# Recognition of the TnsA N-terminal domain by a minibinder

The target is the N-terminal domain of a TnsA endonuclease from Hyphomicrobiales.

Target sequence: MNPKKNREITYESTLERDLAYILLAHPDVDDVRDQDAIGYVDDKQRKHTFDLVAHLKSGQKTAFAVKPSKRVASSGITETIDLIRAQAPKGFADDFAVRTGEHITRVRADNARLIHRARRTRCEDDIAAIAKVVATMRGAASINSLLAASINNGHGFYAVVCLIDDCVLEHVGPGRITYSSLVKPH

Starting binder sequence: MKFRIEYKDNILYVYFYNKKTGKIEEILFIMTKKEFRENAKEIIEIAKNYFGDEEVKEFIELLK

A model of the two together, with the target as the first chain:
């Protein structure tokens, strides 16, 4: 086995797994599924299998191809998607996208995993207490200071994450959600 | 519109203030002075949505 190819295969599967976490944490997404191969024609009959399909709450579907950034041009994925967009039957997908390590970052994946953990530990009493303070806000608060102003228990951080997941709060900035992060009313 | 700042238990509360009623209407920011400094760029961007240039200069001074 070529150790370099084995590490590259592992990286691609990590990107795909992380994208699934990110999509399932997204407020517009209902479910993420595998997709069957689809045929298309360029100079001959070909097939392509997308890595994931997001089923949106709207009822729309977006098919995703996951590629390391360095493989996007050499793989021809953009050209393949253009052909599939023109040729695919109704109902296969409503939209198509390519995602790379530039989109599927460790920060985004960690935030998605945090959202999934917060869902499992959801506490409505903590959420209600924080939401009372949020209802009087226009700008921003640090998560730590918001908690100090509303509640003081071990589940408060996850309740703030639940409020982000509920689209009551918005996490400000592209960074990891921590106690020092800012949130503002959505 | 004007803002007011209250300081409680190491937390700064920045409010919108109604001059006619003397009442605080809405909270704009809740964070420590250290957190203001650590998040200066984001806070200034948010403040620009609510305040004119002179009031934003006051926020910059608060971050020092």
């Amino acid at each position: 086995m070529n150790p370099k190819k084995n590490r590259e295969i592992t990286y691609e599967s990590t990107l795909e797994r992380d994208l699934a976490y990110i999509l399932l944490a997204h407020p517009d997404v209902d479910d993420v599924r595998d997709q069957d191969a689809i045929g298309y024609v360029d100079d001959k009959q070909r097939k392509h299998t997308f890595d994931l399909v997001a089923h949106l709450k709207s009822g729309q579907k977006t098919a995703f191809a996951v590629k390391p950034s360095k493989r996007v041009a050499s793989s021809g994925i953009t050209e393949t998607i253009d052909l599939i967009r023109a040729q695919a039957p109704k109902g296969f997908a409503d939209d198509f996208a390519v995602r790379t390590g530039e989109h599927i970052t460790r920060v985004r994946a960690d935030n998605a995993r945090l959202i999934h953990r917060a869902r499992r530990t959801r506490c409505e009493d903590d959420i209600a207490a924080i939401a009372k303070v949020v209802a009087t806000m226009r700008g921003a608060a640090s998560i730590n200071s918001l908690l100090a102003a509303s509640i003081n228990n071990g589940h408060g951080f996850y309740a703030v994450v639940c409020l982000i997941d509920d689209c009551v709060l918005e996490h400000v900035g592209p960074g990891r959600i921590t106690y020092s992060s800012l949130v503002k009313p959505h | 519109m004007k803002f007011r700042i209250e300081y409680k238990d190491n937390i700064l509360y920045v409010y919108f203030y109604n001059k006619k009623t003397g009442k605080i209407e809405e909270i704009l920011f809740i964070m420590t002075k250290k957190e203001f400094r650590e998040n200066a760029k984001e806070i200034i961007e948010i403040a620009k949505n609510y305040f004119g240039d002179e009031e934003v200069k006051e926020f910059i001074e608060l971050l020092k």

The site centres on a target loop, Met137 to Gly139, and the strand that follows, Ala140 to Ser142. Nearby lie the helical residues Thr136, Ser145 and Ala149, and a patch containing Val172, Ser180, Leu182 and Lys184. The 64-residue binder meets this surface with its second and third strands and first helix. Residues numbered above 64 belong to the target; all others named are the binder's.

Every structure and change in binding described here is computed, and none has been checked by measurement. The starting binder is the first running best.

## 1. F16I, L28Q, F29N

If this triple swap is tested, it should come out far behind the running best. Binder Phe16 rests against target Arg138, Leu28 against Arg138 and Gly139, and Phe29 against Ala140. The variant has no reliable bound structure. Making two hydrophobic strand residues polar may be costly, but the swaps cannot be judged separately.

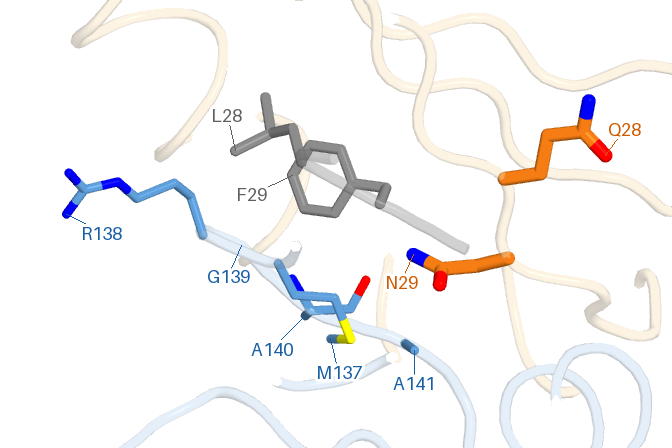
L28Q and F29N laid onto the earlier pose beside target Met137 to Ala141, with old side chains gray, new ones orange and target residues blue. Here and below, any dashes link polar atoms that lie close in one sampled model; the discussion ignores those that don't recur across predictions.

## 2. I11K

The I11K variant is predicted to be a far weaker binder than the running best. Ile11, on the second strand, lies against target Ser145; with lysine there, the model cannot place the binder with confidence. A long, charged side chain probably fits poorly where a compact hydrophobic one meets the target helix.

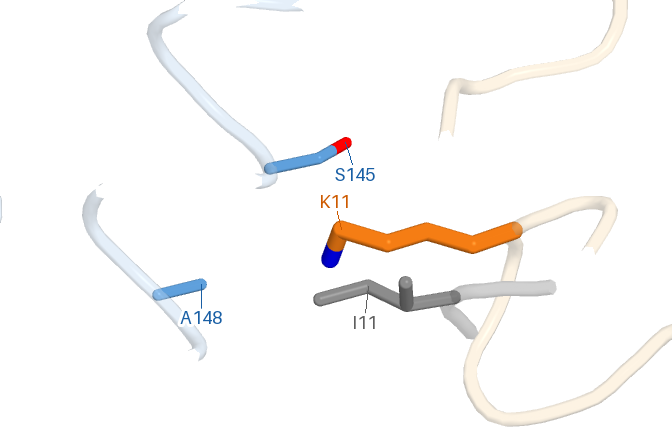
I11K beside target Ser145 and Ala148.

## 3. I60V

By the model's reckoning, the I60V variant is a stronger binder than the running best, and the swap is carried forward. Neither residue at this second-helix position makes steady contact with the target. Elsewhere, Leu28 loses its packing against Gly139, so the contacts do not explain the gain.

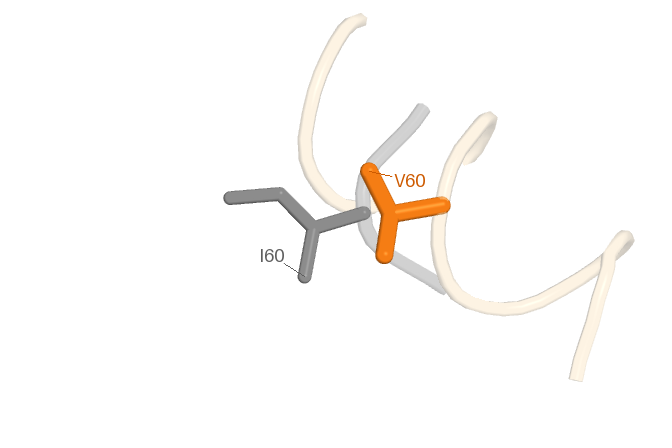
I60V, with no target residue close enough to draw.

## 4. F16D, E42M, Y50E

The binder with these swaps is expected to underperform the running best. Asp16 and Glu50 replace aromatic packing against target Arg138 with salt bridges, and Phe51 gains contact with that arginine. Met42 meets Val172 as glutamate did. The new charge pairs may not repay the cost of stripping water from the carboxylates, though no swap is isolated.

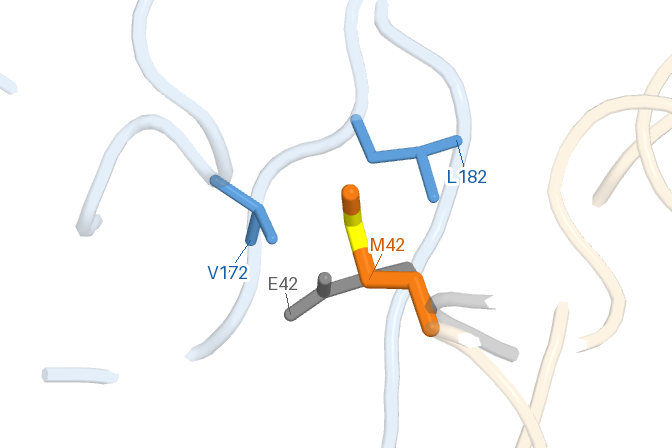
E42M beside target Val172 and Leu182.

## 5. Y13M, E26N, E35S

The computed effect of these swaps on binding is strongly negative. In the running best, Tyr13 touches target Ala149, Glu26 forms a salt bridge with Arg138, and Glu35 hydrogen-bonds to Ser142 and Ser145. No dependable complex emerges afterwards, and with separate regions altered together, the cause stays open.

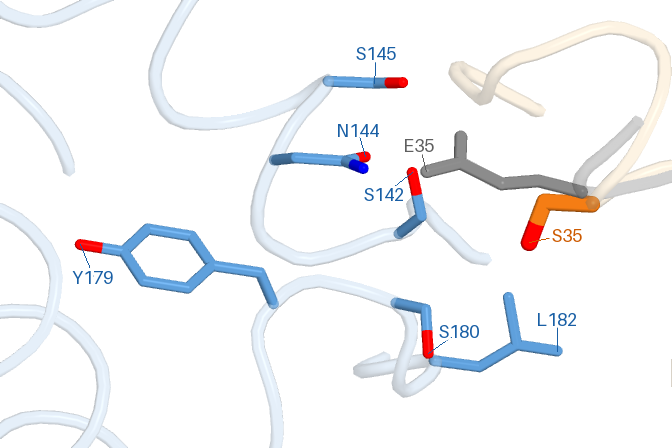
E35S near target Ser142, Asn144, Ser145 and Ser180.

## 6. E38L

If E38L is tested, it should come out behind the running best. Neither glutamate nor leucine at this first-helix position holds a steady contact with the target, so the interface offers no explanation. The binder's own surface may be better served by a charged residue here.

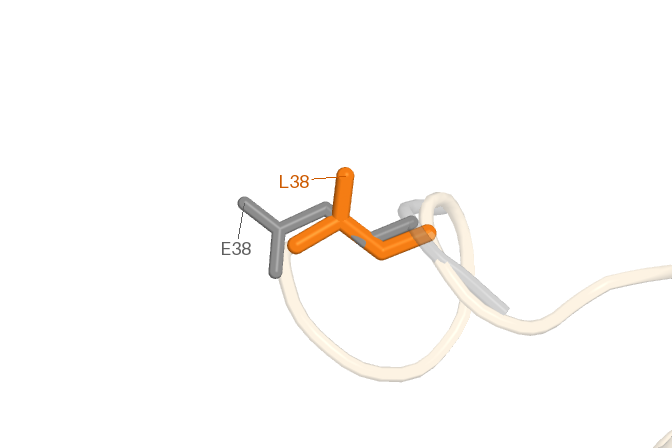
E38L, with no target residue near enough to show.

## 7. E26Q, I27T, T32Q, I46L

This variant is modelled as a much weaker binder than the running best. Gln26 trades the salt bridge to target Arg138 for a hydrogen bond. Thr27 keeps the backbone bonds to Thr136 and Arg138 but loses isoleucine's packing against Met137, while Ile30 loses contact with Ala149. In the binder's loop, Gln32 turns a glancing contact with Ser145 into a backbone hydrogen bond, and position 46 remains marginal. Reduced nonpolar contact may contribute, but no single swap can be blamed.

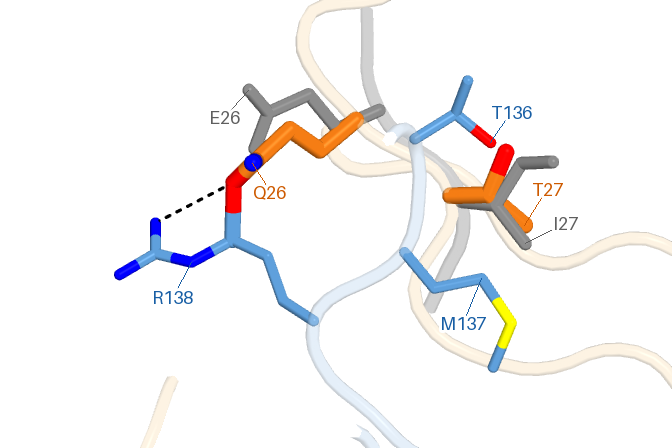
I27T and E26Q beside target Thr136, Met137 and Arg138.

## 8. N39H, E42D, I43V, E45R

By the model's reckoning, this variant binds more strongly than the running best, and all four first-helix swaps are kept. His39 retains the contact with target Leu182 and adds a hydrogen bond to the backbone of Ser180. Asp42 still meets Val172, and Val43, like isoleucine, only grazes Leu182. Position 45, previously without steady contact, now brings a positive charge near Lys184, normally a liability.

Elsewhere, Leu28 regains its packing against Gly139 and Ile30 loses Ala149. Histidine, whose ring can both pack and hydrogen-bond, is a plausible contributor, but its share is unknown.

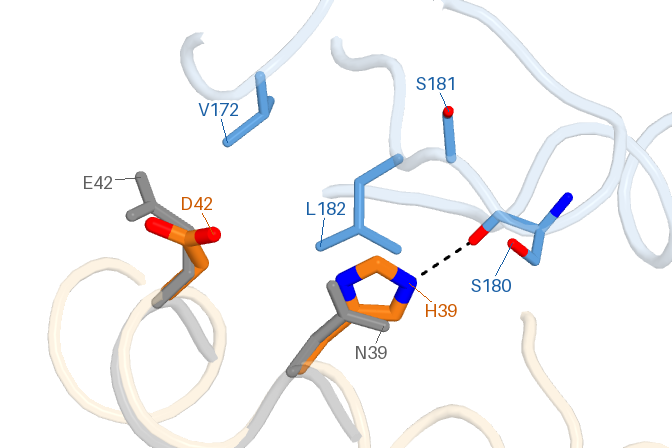
N39H and E42D beside target Val172, Ser180, Ser181 and Leu182.

## 9. Y13N, L28I, H39L, I46L

The binder with these swaps is predicted to fall far short of the running best, and its position on the target becomes uncertain. The swaps remove the ring that meets target Ala149 and the side chain that bonds to Ser180, and alter the marginal Ile46. They also put a β-branched residue at position 28, whose backbone pairs with Gly139 and Ala140. Any of these could matter.

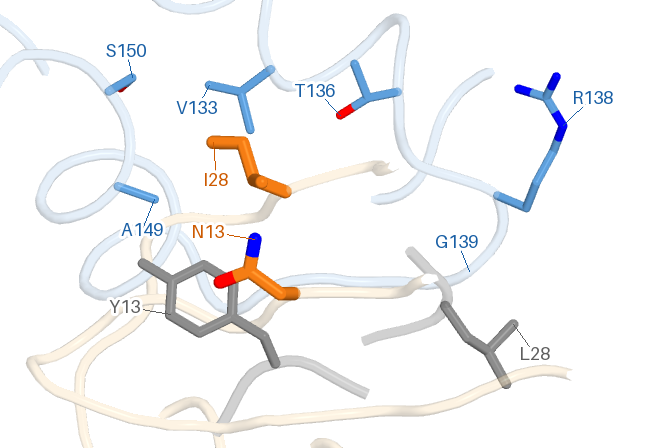
L28I and Y13N laid onto the earlier pose, near target Arg138, Gly139 and Ala149.

## 10. I30Q

The predicted effect of I30Q on binding is negative. Ile30, on the third strand, nestles against target Met137, Ala141 and Ser145. Glutamine keeps the backbone bonds to Ala140 and Ser142 and adds hydrogen bonds to Ser145, but gives up Met137. Glu35 gains contacts with Asn144 and Ser180, while Tyr13, Leu28 and Met31 lose packing against Ala149, Gly139 and Ala141, respectively. This single swap suggests that hydrophobic fit is worth more here than added hydrogen bonds.

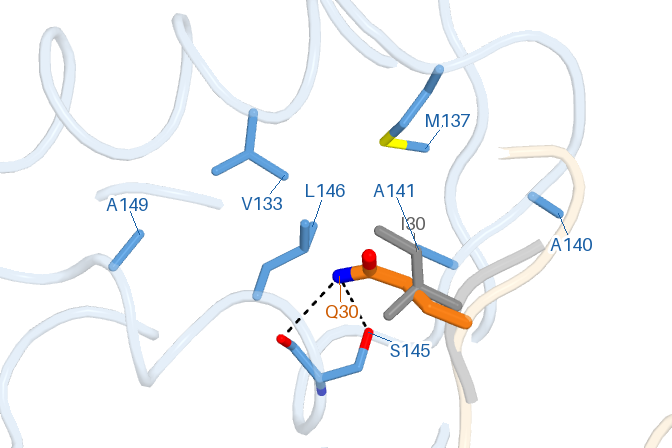
I30Q among target Met137, Ala141, Ser145 and Ala149.

## 11. I30M, E35F, Y50M

If this combination is tested, it should finish far behind the running best. It replaces the isoleucine against target Met137, the glutamate bonded to Ser142 and Ser145, and the ring against Arg138, leaving no trustworthy binding geometry. Flexible methionines may fit less snugly, and phenylalanine cannot reproduce glutamate's hydrogen bonds, but these effects are entangled.

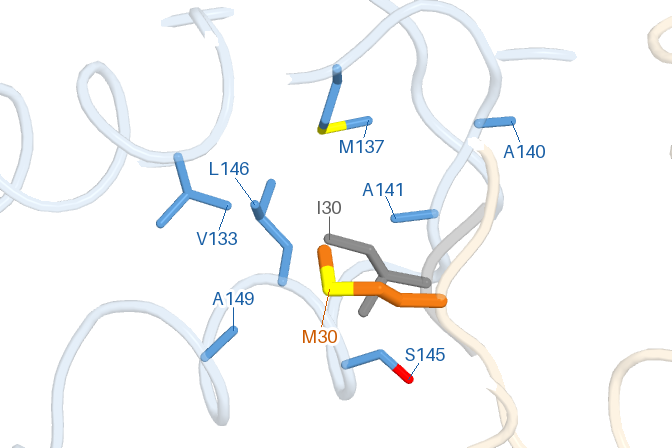
I30M among target Met137, Ala141, Ser145 and Ala149.

## 12. I11H, L28T, D42M

This variant is expected to be a far weaker binder than the running best. Beforehand, Ile11 meets target Ser145, Leu28 meets Gly139 and Asp42 meets Val172; afterwards, no convincing complex is found. Methionine at 42 allows a bound structure in design 4, so suspicion leans toward the more polar residues at 11 and 28.

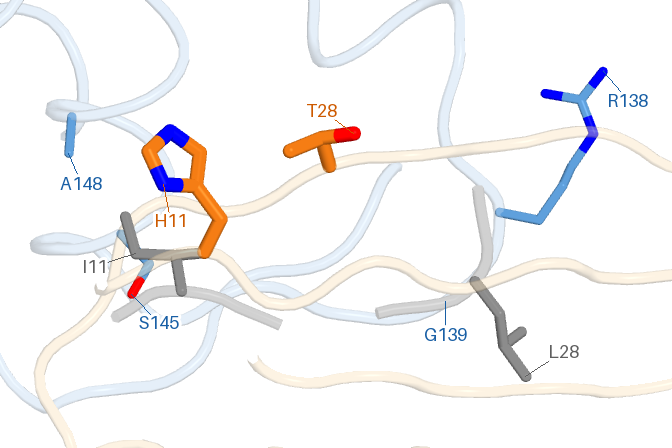
L28T and I11H laid onto the earlier pose, beside target Arg138, Gly139, Ser145 and Ala148.

## 13. E26G, M31L, K33R, E58K

By the model's reckoning, this variant is about as good a binder as the running best, which stays unchanged. Gly26 gives up the packing and salt bridge with target Arg138, and Ile27 and Leu28 lose packing against Met137 and Gly139. Leu31 keeps methionine's contacts with Ala141 and Leu182 and adds Ser142. Positions 33 and 58 stay off the interface. The salt bridge appears dispensable, unless another swap compensates.

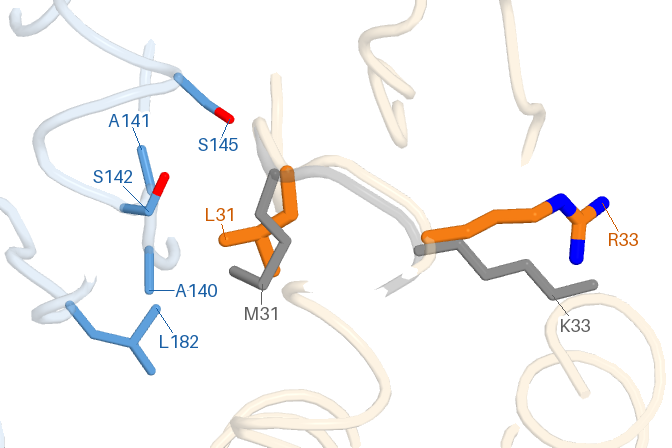
M31L and K33R, shown with target Ala141, Ser142 and Leu182.

## 14. Y13F, F29Y, I46V

The binder with these swaps is computed to underperform the running best by a wide margin. Tyr13, against target Ala149, loses a hydroxyl; Phe29, against Ala140, gains one; and Ile46, which brushes Gly139 and Ala140, is shortened. The variant cannot be placed reliably, so the cause is unclear. Even conservative swaps can be costly in combination.

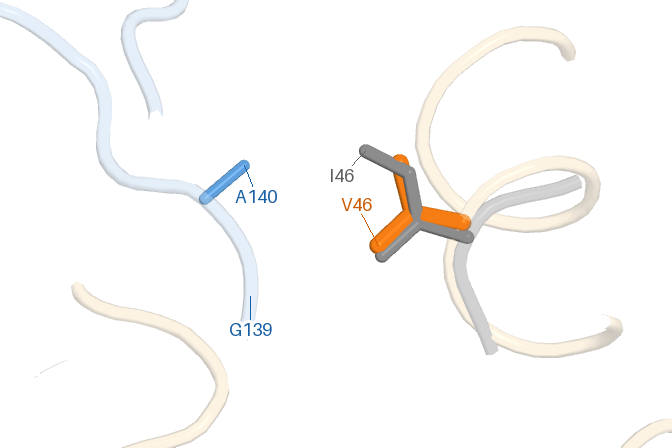
I46V beside target Gly139 and Ala140.

## 15. F16L, E26G, Y50F

The modelled effect of these swaps on binding is positive, and all three are adopted. Leu16 and Phe50 preserve their predecessors' packing against target Arg138. Gly26 loses the salt bridge, while neighbouring Glu25 gains a backbone hydrogen bond to that arginine. Ile27 and Leu28 again lose packing against Met137 and Gly139. Since E26G also appears in the neutral design 13, the gain may lie with Leu16, Phe50 or the combination.

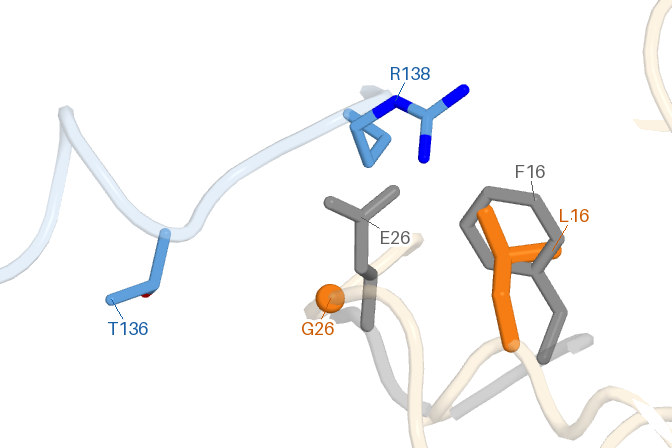
E26G and F16L beside target Thr136 and Arg138.

## 16. E35A, A40R, G52S

If these swaps are tested, they should come out about level with the running best, and they are not kept. Ala35 loses the hydrogen bonds to target Ser142 and Ser145 and only skims Ser142. Positions 40 and 52 make no steady target contact before or after. Glu35's hydrogen bonds therefore seem to add little, although compensation is possible.

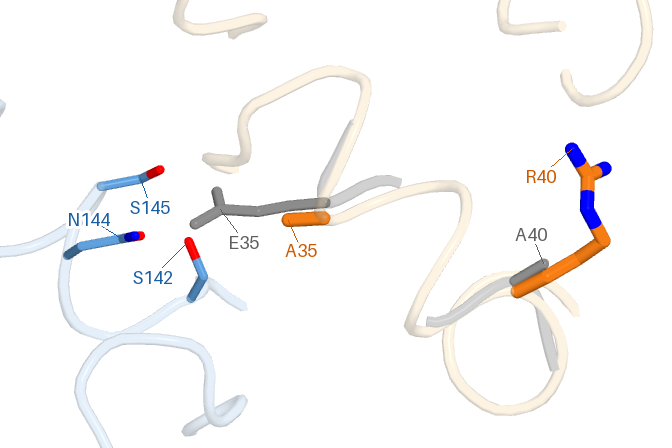
E35A and A40R, shown with target Ser142, Asn144 and Ser145.

## What the target asks of a binder

The best overall is design 15, which carries F16L, E26G, N39H, E42D, I43V, E45R, Y50F and I60V. It is predicted to bind far better than the start, with a confidently modelled interface.

Final binder sequence: MKFRIEYKDNILYVYLYNKKTGKIEGILFIMTKKEFREHAKDVIRIAKNFFGDEEVKEFVELLK

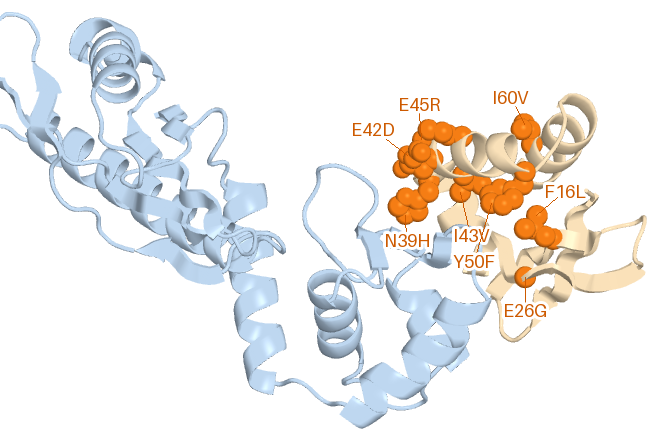
The final complex, with the target pale blue, the binder pale orange and side chains that differ from the start as orange spheres.

The predictions favor a binder strand whose backbone, at positions 27, 28 and 30, pairs with the target between Thr136 and Ser142. Around it they favor hydrophobic side chains. Single swaps support isoleucine at 11 and 30, whereas support for Tyr13, Ile27, Leu28 and Phe29 comes only from combined swaps. Methionine or leucine appears acceptable at 31.

The favored designs meet target Arg138 with nonpolar packing from positions 16 and 50, best as leucine and phenylalanine alongside Gly26, and reach Ser180 and Leu182 with His39. Away from the interface, Val60 and Glu38 are preferred for reasons the contacts do not reveal.

The predictions argue against lysine at 11, glutamine at 30 and, less certainly, polar residues at 27 to 29 or acids at 16 and 50. At this site, extra salt bridges and hydrogen bonds are not expected to pay when they displace nonpolar packing.